Side-chain replacements in a nanobody against ribosomal protein eL31

The target is large ribosomal subunit protein eL31 from Adineta steineri: MVNTKTKKGESGSSKKQITNEVVTREYSVNLHKRLHGVAFKKRAPRAVKELKKFAEKMMKTPDVRIDSKLNKEIWSQGINHVPYRVRVRLARQRNEDEDSPHKLYTLVTFVRVPSFKGLLTANVDNE

The starting nanobody, with numbering sequential along the chain: QVQLAESGGGLVQAGGSLRLSCAASGRTENIYSEGWFRQAPGKERDFVAGIYVYTGRTYYADSVKGRFTITRDNYKNTLYLQMDSLKPEDTAVYYCKGRELGPDPFGTADVWGQGTLVTVSS

Folding the sequences together gives this model.
């Protein structure tokens, strides 16, 4: 039984559904590649836009939220120096906004790493 | 910290059009969702339209789908509601709502504008 999702005894939760709705993954995102051809003063706002698009693509949620610490990291080196890469954590969670028709959202947070060497996409258990 | 101000309400004849604006000011960087709500006299406040700020995805109440269009100018931090083919039942006070991340990014809070009156006459 495939249960990335579940491992909670077999049977009963959500009654025969296989669910992986709540998931957390870490990615290294190559901003340098995504910003190719973008004017220097537009790179930081465009970097944030690209991260939003990345999160929507990976997690399939229209509700994407960027933690302020990630935004600060993108802008931290001034308008002309956007980091070549960032490590981000994408946490898909159940949406508690009652007026939203979408059941899930994705929170994007910054992960500080000393080096990107050897880092791959990783699933992160909810802590 | 975040303040929302609606404008553009007024009197319009049935079949007419009106455009509402909602300007956001203050520390707006944590707003992740915005929407329009309305409250007719003696009724509860009802959802009209919403937008996820970061993706631009929109969603609508069935009663306005096809007639109303929500848009956002991210440069101006201004939310718009274009209302076409207006009907007398659209008469209400229209409110702008923002949802923002708190210091704990899993925590959220609502911010409301003070409302703008739309009256649609027959």
């Amino acid at each position: 039984m495939v249960n990335t999702k579940t491992k909670k005894g077999e049977s009963g939760s959500s009654k025969k559904q296989i669910t992986n709705e709540v998931v957390t993954r870490e990615y290294s995102v190559n901003l340098h590649k995504r910003l190719h051809g973008v004017a220097f003063k537009k790179r930081a706002p465009r970097a944030v836009k690209e991260l939003k698009k990345f999160a929507e693509k990976m997690m399939k949620t229209p509700d994407v939220r960027i933690d302020s610490k990630l935004n600060k990291e993108i802008w931290s080196q001034g308008i002309n120096h956007v980091p070549y890469r960032v490590r981000v954590r994408l946490a898909r969670q159940r949406n508690e906004d009652e007026d939203s028709p979408h059941k899930l959202y994705t929170l994007v947070t910054f992960v500080r790493v000393p080096s990107f060497k050897g880092l791959l996409t990783a699933n992160v258990d909810n802590e | 910290q975040v303040q929302l101000a609606e404008s553009g309400g007024g009197l319009v004849q049935a079949g007419g059009s009106l455009r509402l604006s909602c300007a956001a000011s203050g520390r707006t960087e944590n707003i992740y969702s915005e929407g329009w709500f309305r409250q007719a006299p003696g009724k509860e406040r009802d959802f009209v339209a919403g937008i996820y700020v970061y993706t631009g995805r929109t969603y609508y109440a069935d009663s306005v789908k096809g007639r109303f269009t929500i848009t956002r100018d991210n440069y101006k931090n201004t939310l718009y509601l274009q209302m076409d083919s207006l009907k007398p039942e659209d008469t209400a006070v229209y409110y702008c709502k923002g949802r923002e991340l708190g210091p704990d990014p899993f925590g959220t809070a609502d911010v409301w504008g003070q409302g703008t009156l739309v009256t649609v006459s027959s």

Nothing here has been measured, and every structure and outcome is a computed prediction.

Step 1. Y32H in CDR1 with R99T in CDR3 is expected to leave the complex about as strong as with the starting design, our first template. Binder Tyr32 rests against target Arg65 and hydrogen-bonds to target Asp97, whereas histidine bonds to target Asp63. Threonine gives up the arginine's salt bridges to target Asp97 and Asp99. The binder also shifts, so new contacts elsewhere may offset the losses. The template stays.

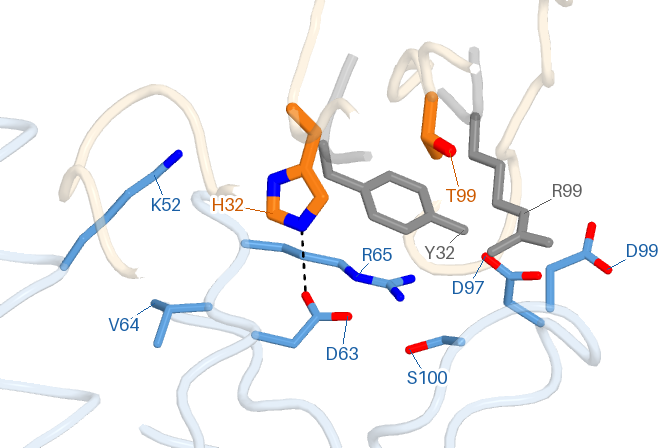
Y32H and R99T near target Asp63, Arg65, Asp97 and Asp99, with old side chains gray, new ones orange and target residues blue. Throughout, dashed lines are the polar contacts of just the one model drawn; the text goes by what most predictions agree on, which may be fewer bonds.

Step 2. When Y52D in CDR2 and F106L in CDR3 are introduced, the predicted complex is far weaker. Binder Tyr52 touches target Pro62, Asp63 and His102, while binder Phe106 lies against target Gln93 and Leu107. The variant cannot be placed reliably. Losing both rings and putting a negative charge near target Asp63 are plausible causes, but their effects cannot be separated.

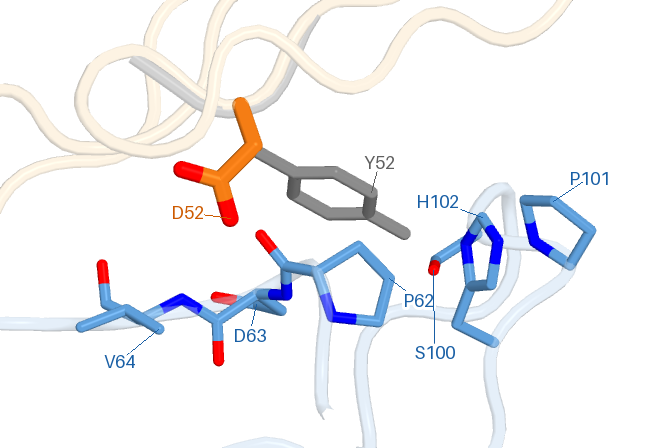
Y52D laid onto the earlier design's pose, near target Pro62, Asp63 and His102.

Step 3. The Y52F variant is one to drop, with worse predicted binding. Phenylalanine keeps the ring contacts with target Pro62, Asp63 and His102. It lacks the hydroxyl, though, and the hydrogen bonds to target Ser100 and His102 disappear, which probably explains the cost in this template.

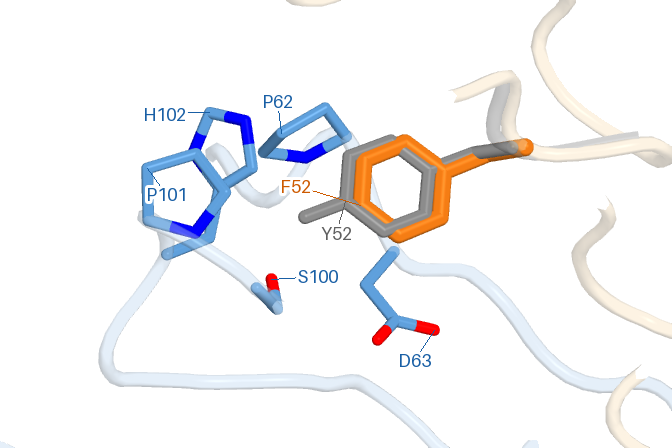
Y52F with target Pro62, Asp63, Ser100 and His102.

Step 4. Our model suggests that Y32K greatly hinders recognition of the target. No dependable binding arrangement emerges. The binder's tyrosine offers a flat surface to target Arg65, and a flexible, positively charged lysine would likely be a poor neighbor for that arginine.

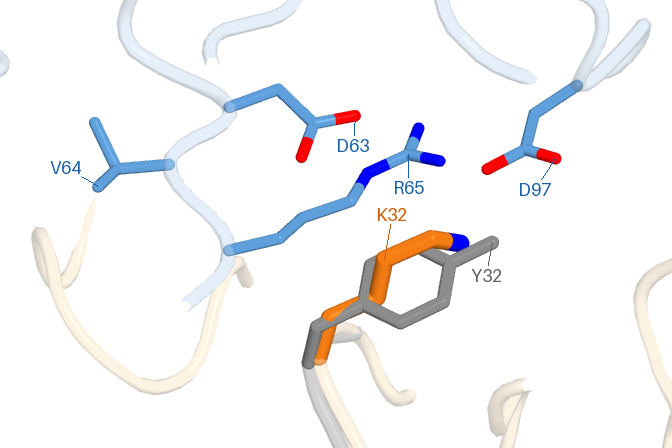
Y32K laid onto the earlier design's pose, near target Asp63, Arg65 and Asp97.

Step 5. The model says Y54F, in CDR2, leaves the interface about as strong as before. The binder's tyrosine touches Lys52 in a target helix and Val64, Arg65 and Ile66 in a target strand. Phenylalanine keeps only Lys52 and Arg65, yet this hydroxyl appears dispensable. With no gain, the template stays.

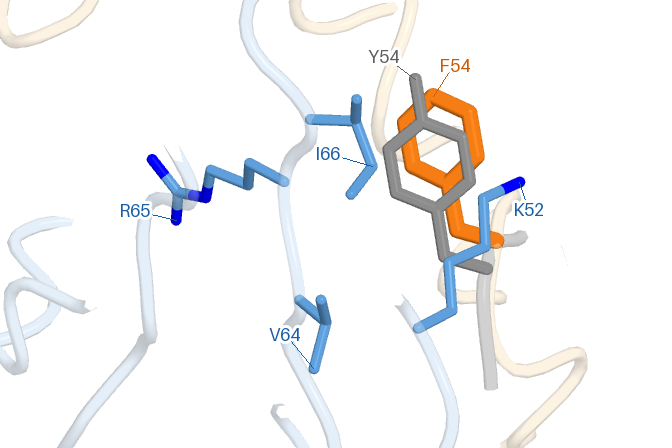
Y54F with target Lys52, Val64, Arg65 and Ile66.

Step 6. The binder bearing Y32H and the CDR3 replacement P105I is predicted to fall far short of the template. Binder Pro105 sits against target Asp67 and Leu107, and the variant's position is too uncertain to read new contacts. Since Y32H is tolerated in step 1, suspicion falls on losing the proline, which may hold the loop's shape. Neither replacement is tested alone, however.

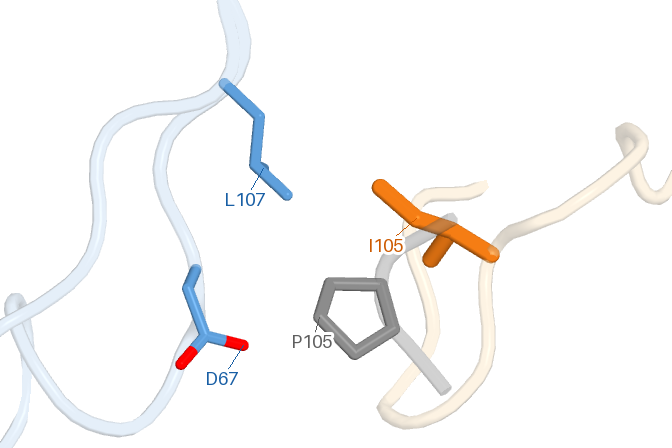
P105I laid onto the earlier design's pose, near target Asp67 and Leu107.

Step 7. Note that Y52V with L101F, in CDR3, is expected to weaken the complex severely. Valine probably cannot span the surface that binder Tyr52 covers, from target Pro62 to His102. Phenylalanine adds bulk where binder Leu101 meets target Arg65. Either could be responsible, and there is no trustworthy structure to decide between them.

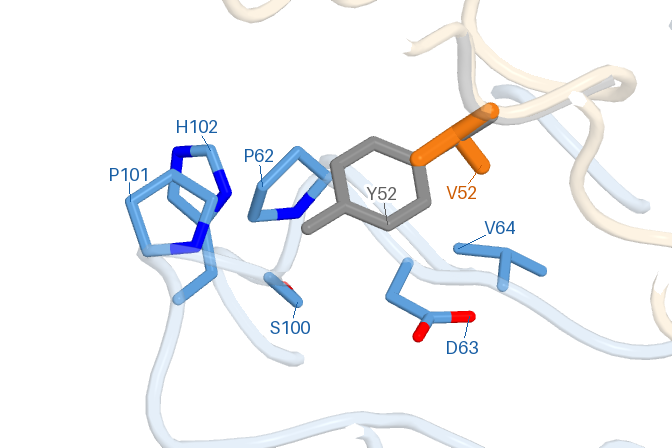
Y52V laid onto the earlier design's pose, near target Pro62, Asp63 and His102.

Step 8. When N30D and Y32E enter CDR1 together, the modelled complex is much weaker. Binder Asn30 only grazes target Ser68, so the lost Tyr32 ring is the likelier cause, although the variant has no reliable placement. Glutamate might seem a natural partner for target Arg65, but target Asp63 and Asp97 are nearby and could repel it.

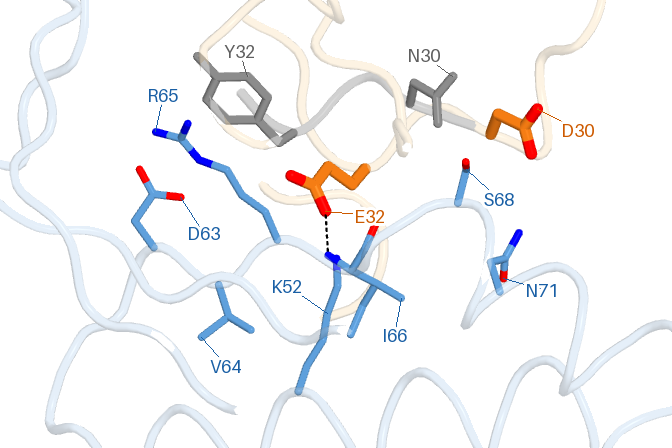
N30D and Y32E with target Asp63, Arg65 and Ser68.

Step 9. The variant with R57V and Y59M, both in CDR2, is a drop, predicted to bind far worse. Binder Arg57 forms a salt bridge with target Glu56 and touches Pro62, while binder Tyr59 covers target Ser100 and Pro101. The charge and the ring go at once, and the model cannot settle on where the variant sits, so this step cannot assign the blame.

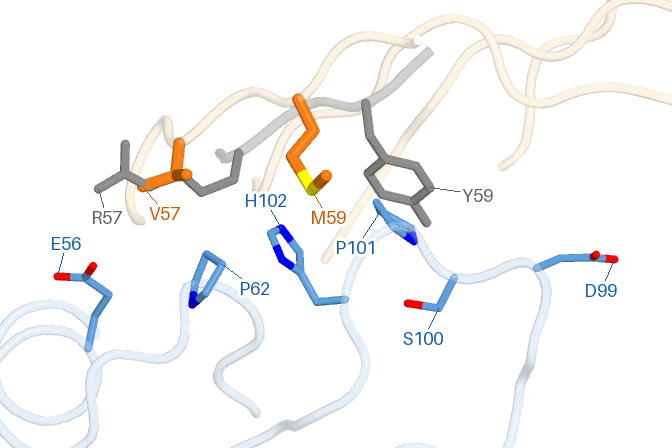
R57V and Y59M with target Glu56, Pro62, Ser100 and Pro101.

Step 10. Our model suggests that R99K with F106Y enhances recognition of the target. Lysine preserves the salt bridges to Asp97 and Asp99 in the target's acidic loop, and tyrosine preserves the ring contacts with target Gln93 and Leu107. These unchanged contacts do not explain the gain, and neither replacement can take sole credit. Both go into the new template.

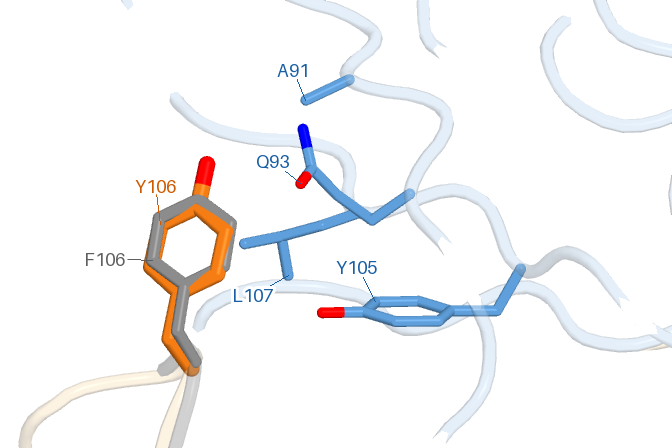
F106Y with target Ala91, Gln93, Tyr105 and Leu107.

Step 11. According to the model, Y54W leaves the strength of the interface roughly unchanged. Tryptophan keeps target Lys52, Val64 and Ile66, loses Arg65 and reaches Val48. The site seems to accept different aromatic rings without rewarding extra size. The template keeps its tyrosine.

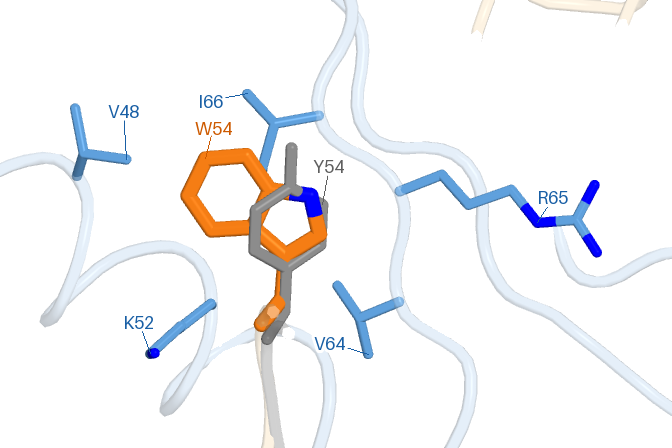
Y54W with target Val48, Lys52, Val64, Arg65 and Ile66.

Step 12. The binder bearing Y54F and R57V is predicted to outperform the template. Phenylalanine touches target Lys52 and Val64, and valine stays against target Pro62 while giving up the salt bridge to Glu56. That bridge is apparently expendable, which makes Y59M the stronger suspect in step 9. Y54F alone is neutral on the earlier template, hinting that valine helps, but R57V is never isolated. Both are carried forward.

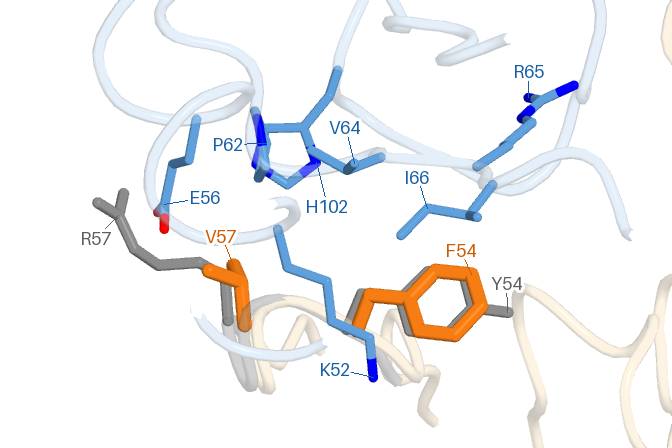
Y54F and R57V with target Lys52, Glu56, Pro62 and Val64.

Step 13. T55Y, in CDR2, is expected to weaken the complex greatly. Binder Thr55 sits against target Glu56 and Pro62 and hydrogen-bonds to the Pro62 backbone. Tyrosine touches the same residues but bonds to Glu56 instead, and binder Tyr32 gains a bond to target Arg65. These additions do not seem to make up for losing a short side chain anchored to the target's backbone.

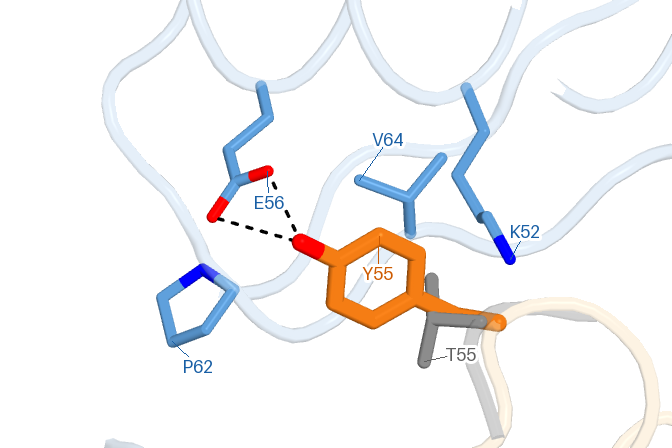
T55Y, with the old binder laid onto the new pose, near target Glu56 and Pro62.

Step 14. With Y32G introduced, the predicted complex is far weaker. In this template binder Tyr32 leans on target Arg65 without its original hydrogen bond, which suggests that the ring itself matters. Glycine removes that surface and may loosen CDR1, and the variant has no credible placement.

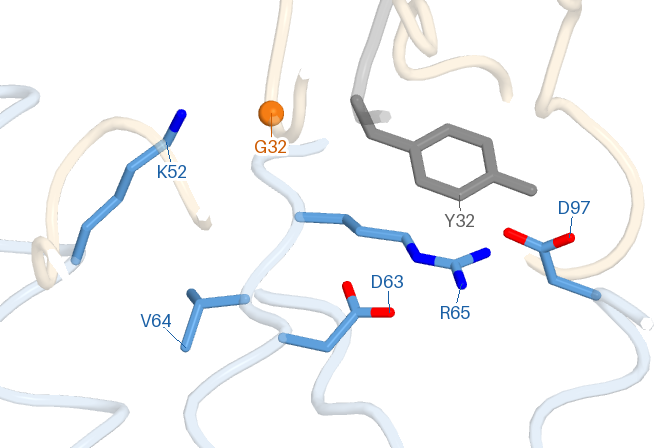
Y32G with target Asp63, Arg65 and Asp97.

Step 15. The Y52F variant of the current template shows no real gain or loss in predicted binding. As in step 3, the ring contacts survive and the hydrogen bonds to target Ser100 and His102 vanish. The contacts do not show why the cost is gone, though the intervening replacements may make the interface less reliant on this hydroxyl. Binder Tyr52 stays.

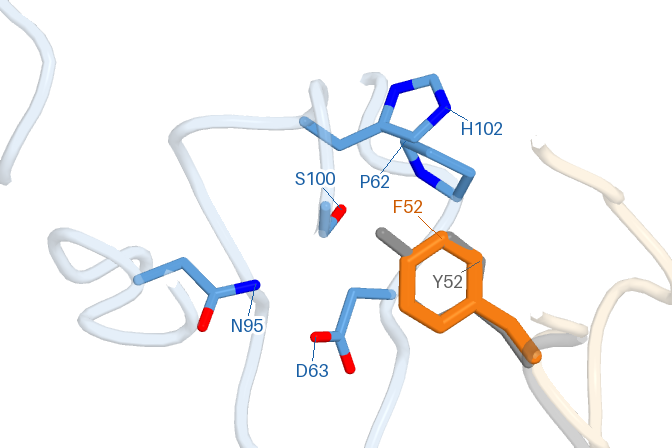
Y52F with target Pro62, Asp63, Asn95, Ser100 and His102.

Step 16. Our model suggests that T55P with Y59F strongly hinders recognition. Proline still touches target Pro62 but loses Glu56 and cannot donate the hydrogen bond to the Pro62 backbone. Phenylalanine keeps target Pro101 but loses Ser100 and His102. The missing backbone bond echoes step 13, although either replacement could contribute.

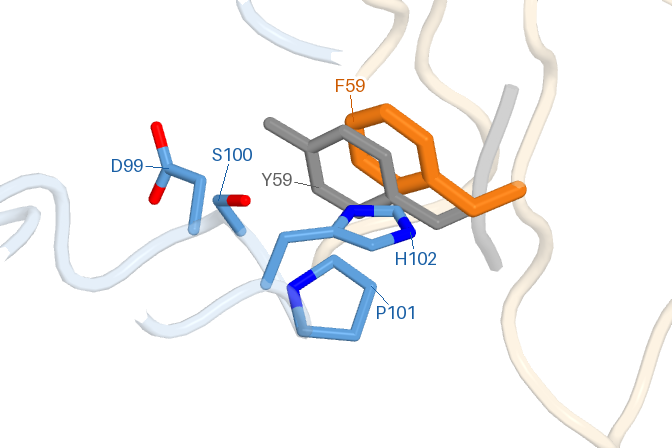
Y59F with target Asp99, Ser100, Pro101 and His102.

Step 17. The model says L101V strengthens the interface. Valine touches target Arg65 just as leucine does. Elsewhere, binder Lys97 loses a salt bridge to target Asp99 and binder Lys99 loses some packing with target Asp97, so the contacts do not account for the gain. A shorter, branched side chain may simply fit better or steady CDR3. This variant becomes the template.

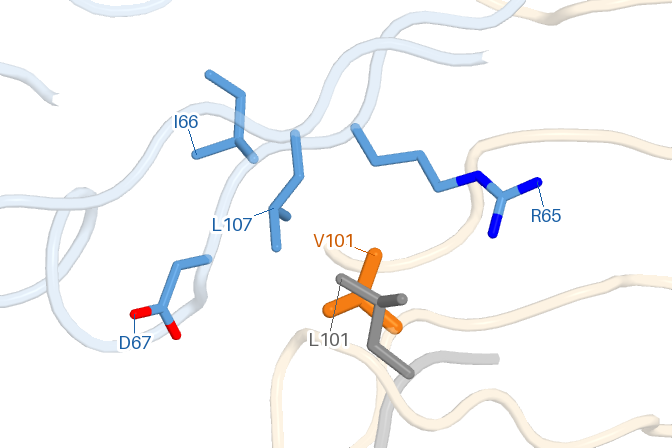
L101V with target Arg65, Ile66, Asp67 and Leu107.

Step 18. The binder bearing F54I is predicted to underperform the template. Binder Phe54 now lies along the target helix at Lys52, Lys53 and Glu56, whereas isoleucine touches Lys52 and Val64. The lysine contacts lost in step 17 return, yet the design still fares worse. Since tyrosine, phenylalanine and tryptophan all serve here, a broad ring seems to matter more than hydrophobicity alone.

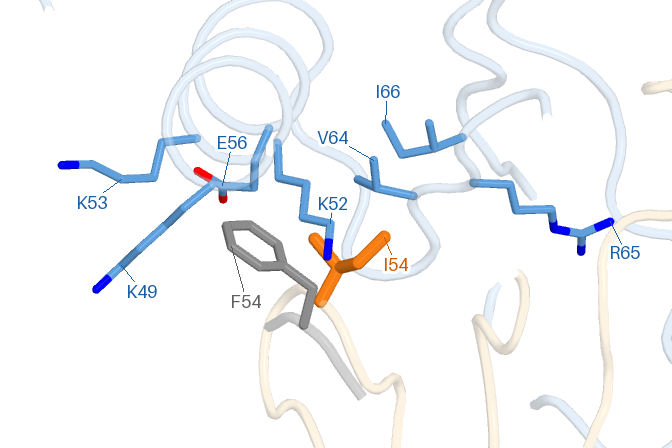
F54I with target Lys52, Lys53, Glu56 and Val64.

The best design is the template from step 17, carrying Y54F, R57V, R99K, L101V and F106Y. It is predicted to bind far better than the start, with a confidently modelled interface.

Its sequence is: QVQLAESGGGLVQAGGSLRLSCAASGRTENIYSEGWFRQAPGKERDFVAGIYVFTGVTYYADSVKGRFTITRDNYKNTLYLQMDSLKPEDTAVYYCKGKEVGPDPYGTADVWGQGTLVTVSS

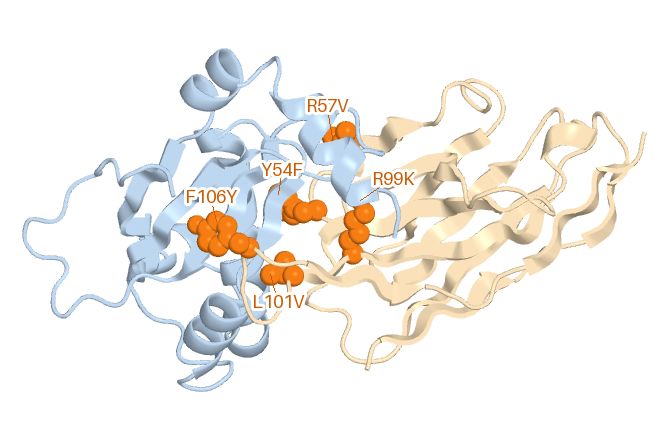
The whole final complex, with the target pale blue, the binder pale orange and side chains that differ from the start as orange spheres.

For this target, the predictions favor aromatic rings at binder positions 32, 52 and 54. Tyr32 covers target Arg65, Tyr52 spans target Pro62, Asp63 and His102, and Phe54 lies against the helix at target Lys52. The hydroxyl is dispensable at 54, and its value at 52 depends on the template. Position 55 seems to need a small hydrogen-bond donor, threonine, for the target Pro62 backbone, while compact valines suit 57 and 101.

On evidence from paired replacements only, the predictions also favor binder Tyr59 against target Ser100 to His102, binder Lys99 facing target Asp97, and binder Pro105 and Tyr106 over target Leu107. They argue against lysine, glycine and probably glutamate at 32, isoleucine at 54, tyrosine and probably proline at 55, and probably any loss of the ring at 52 or 59. Extra salt bridges are no guarantee of better predicted binding, since two of the improvements here each give one up.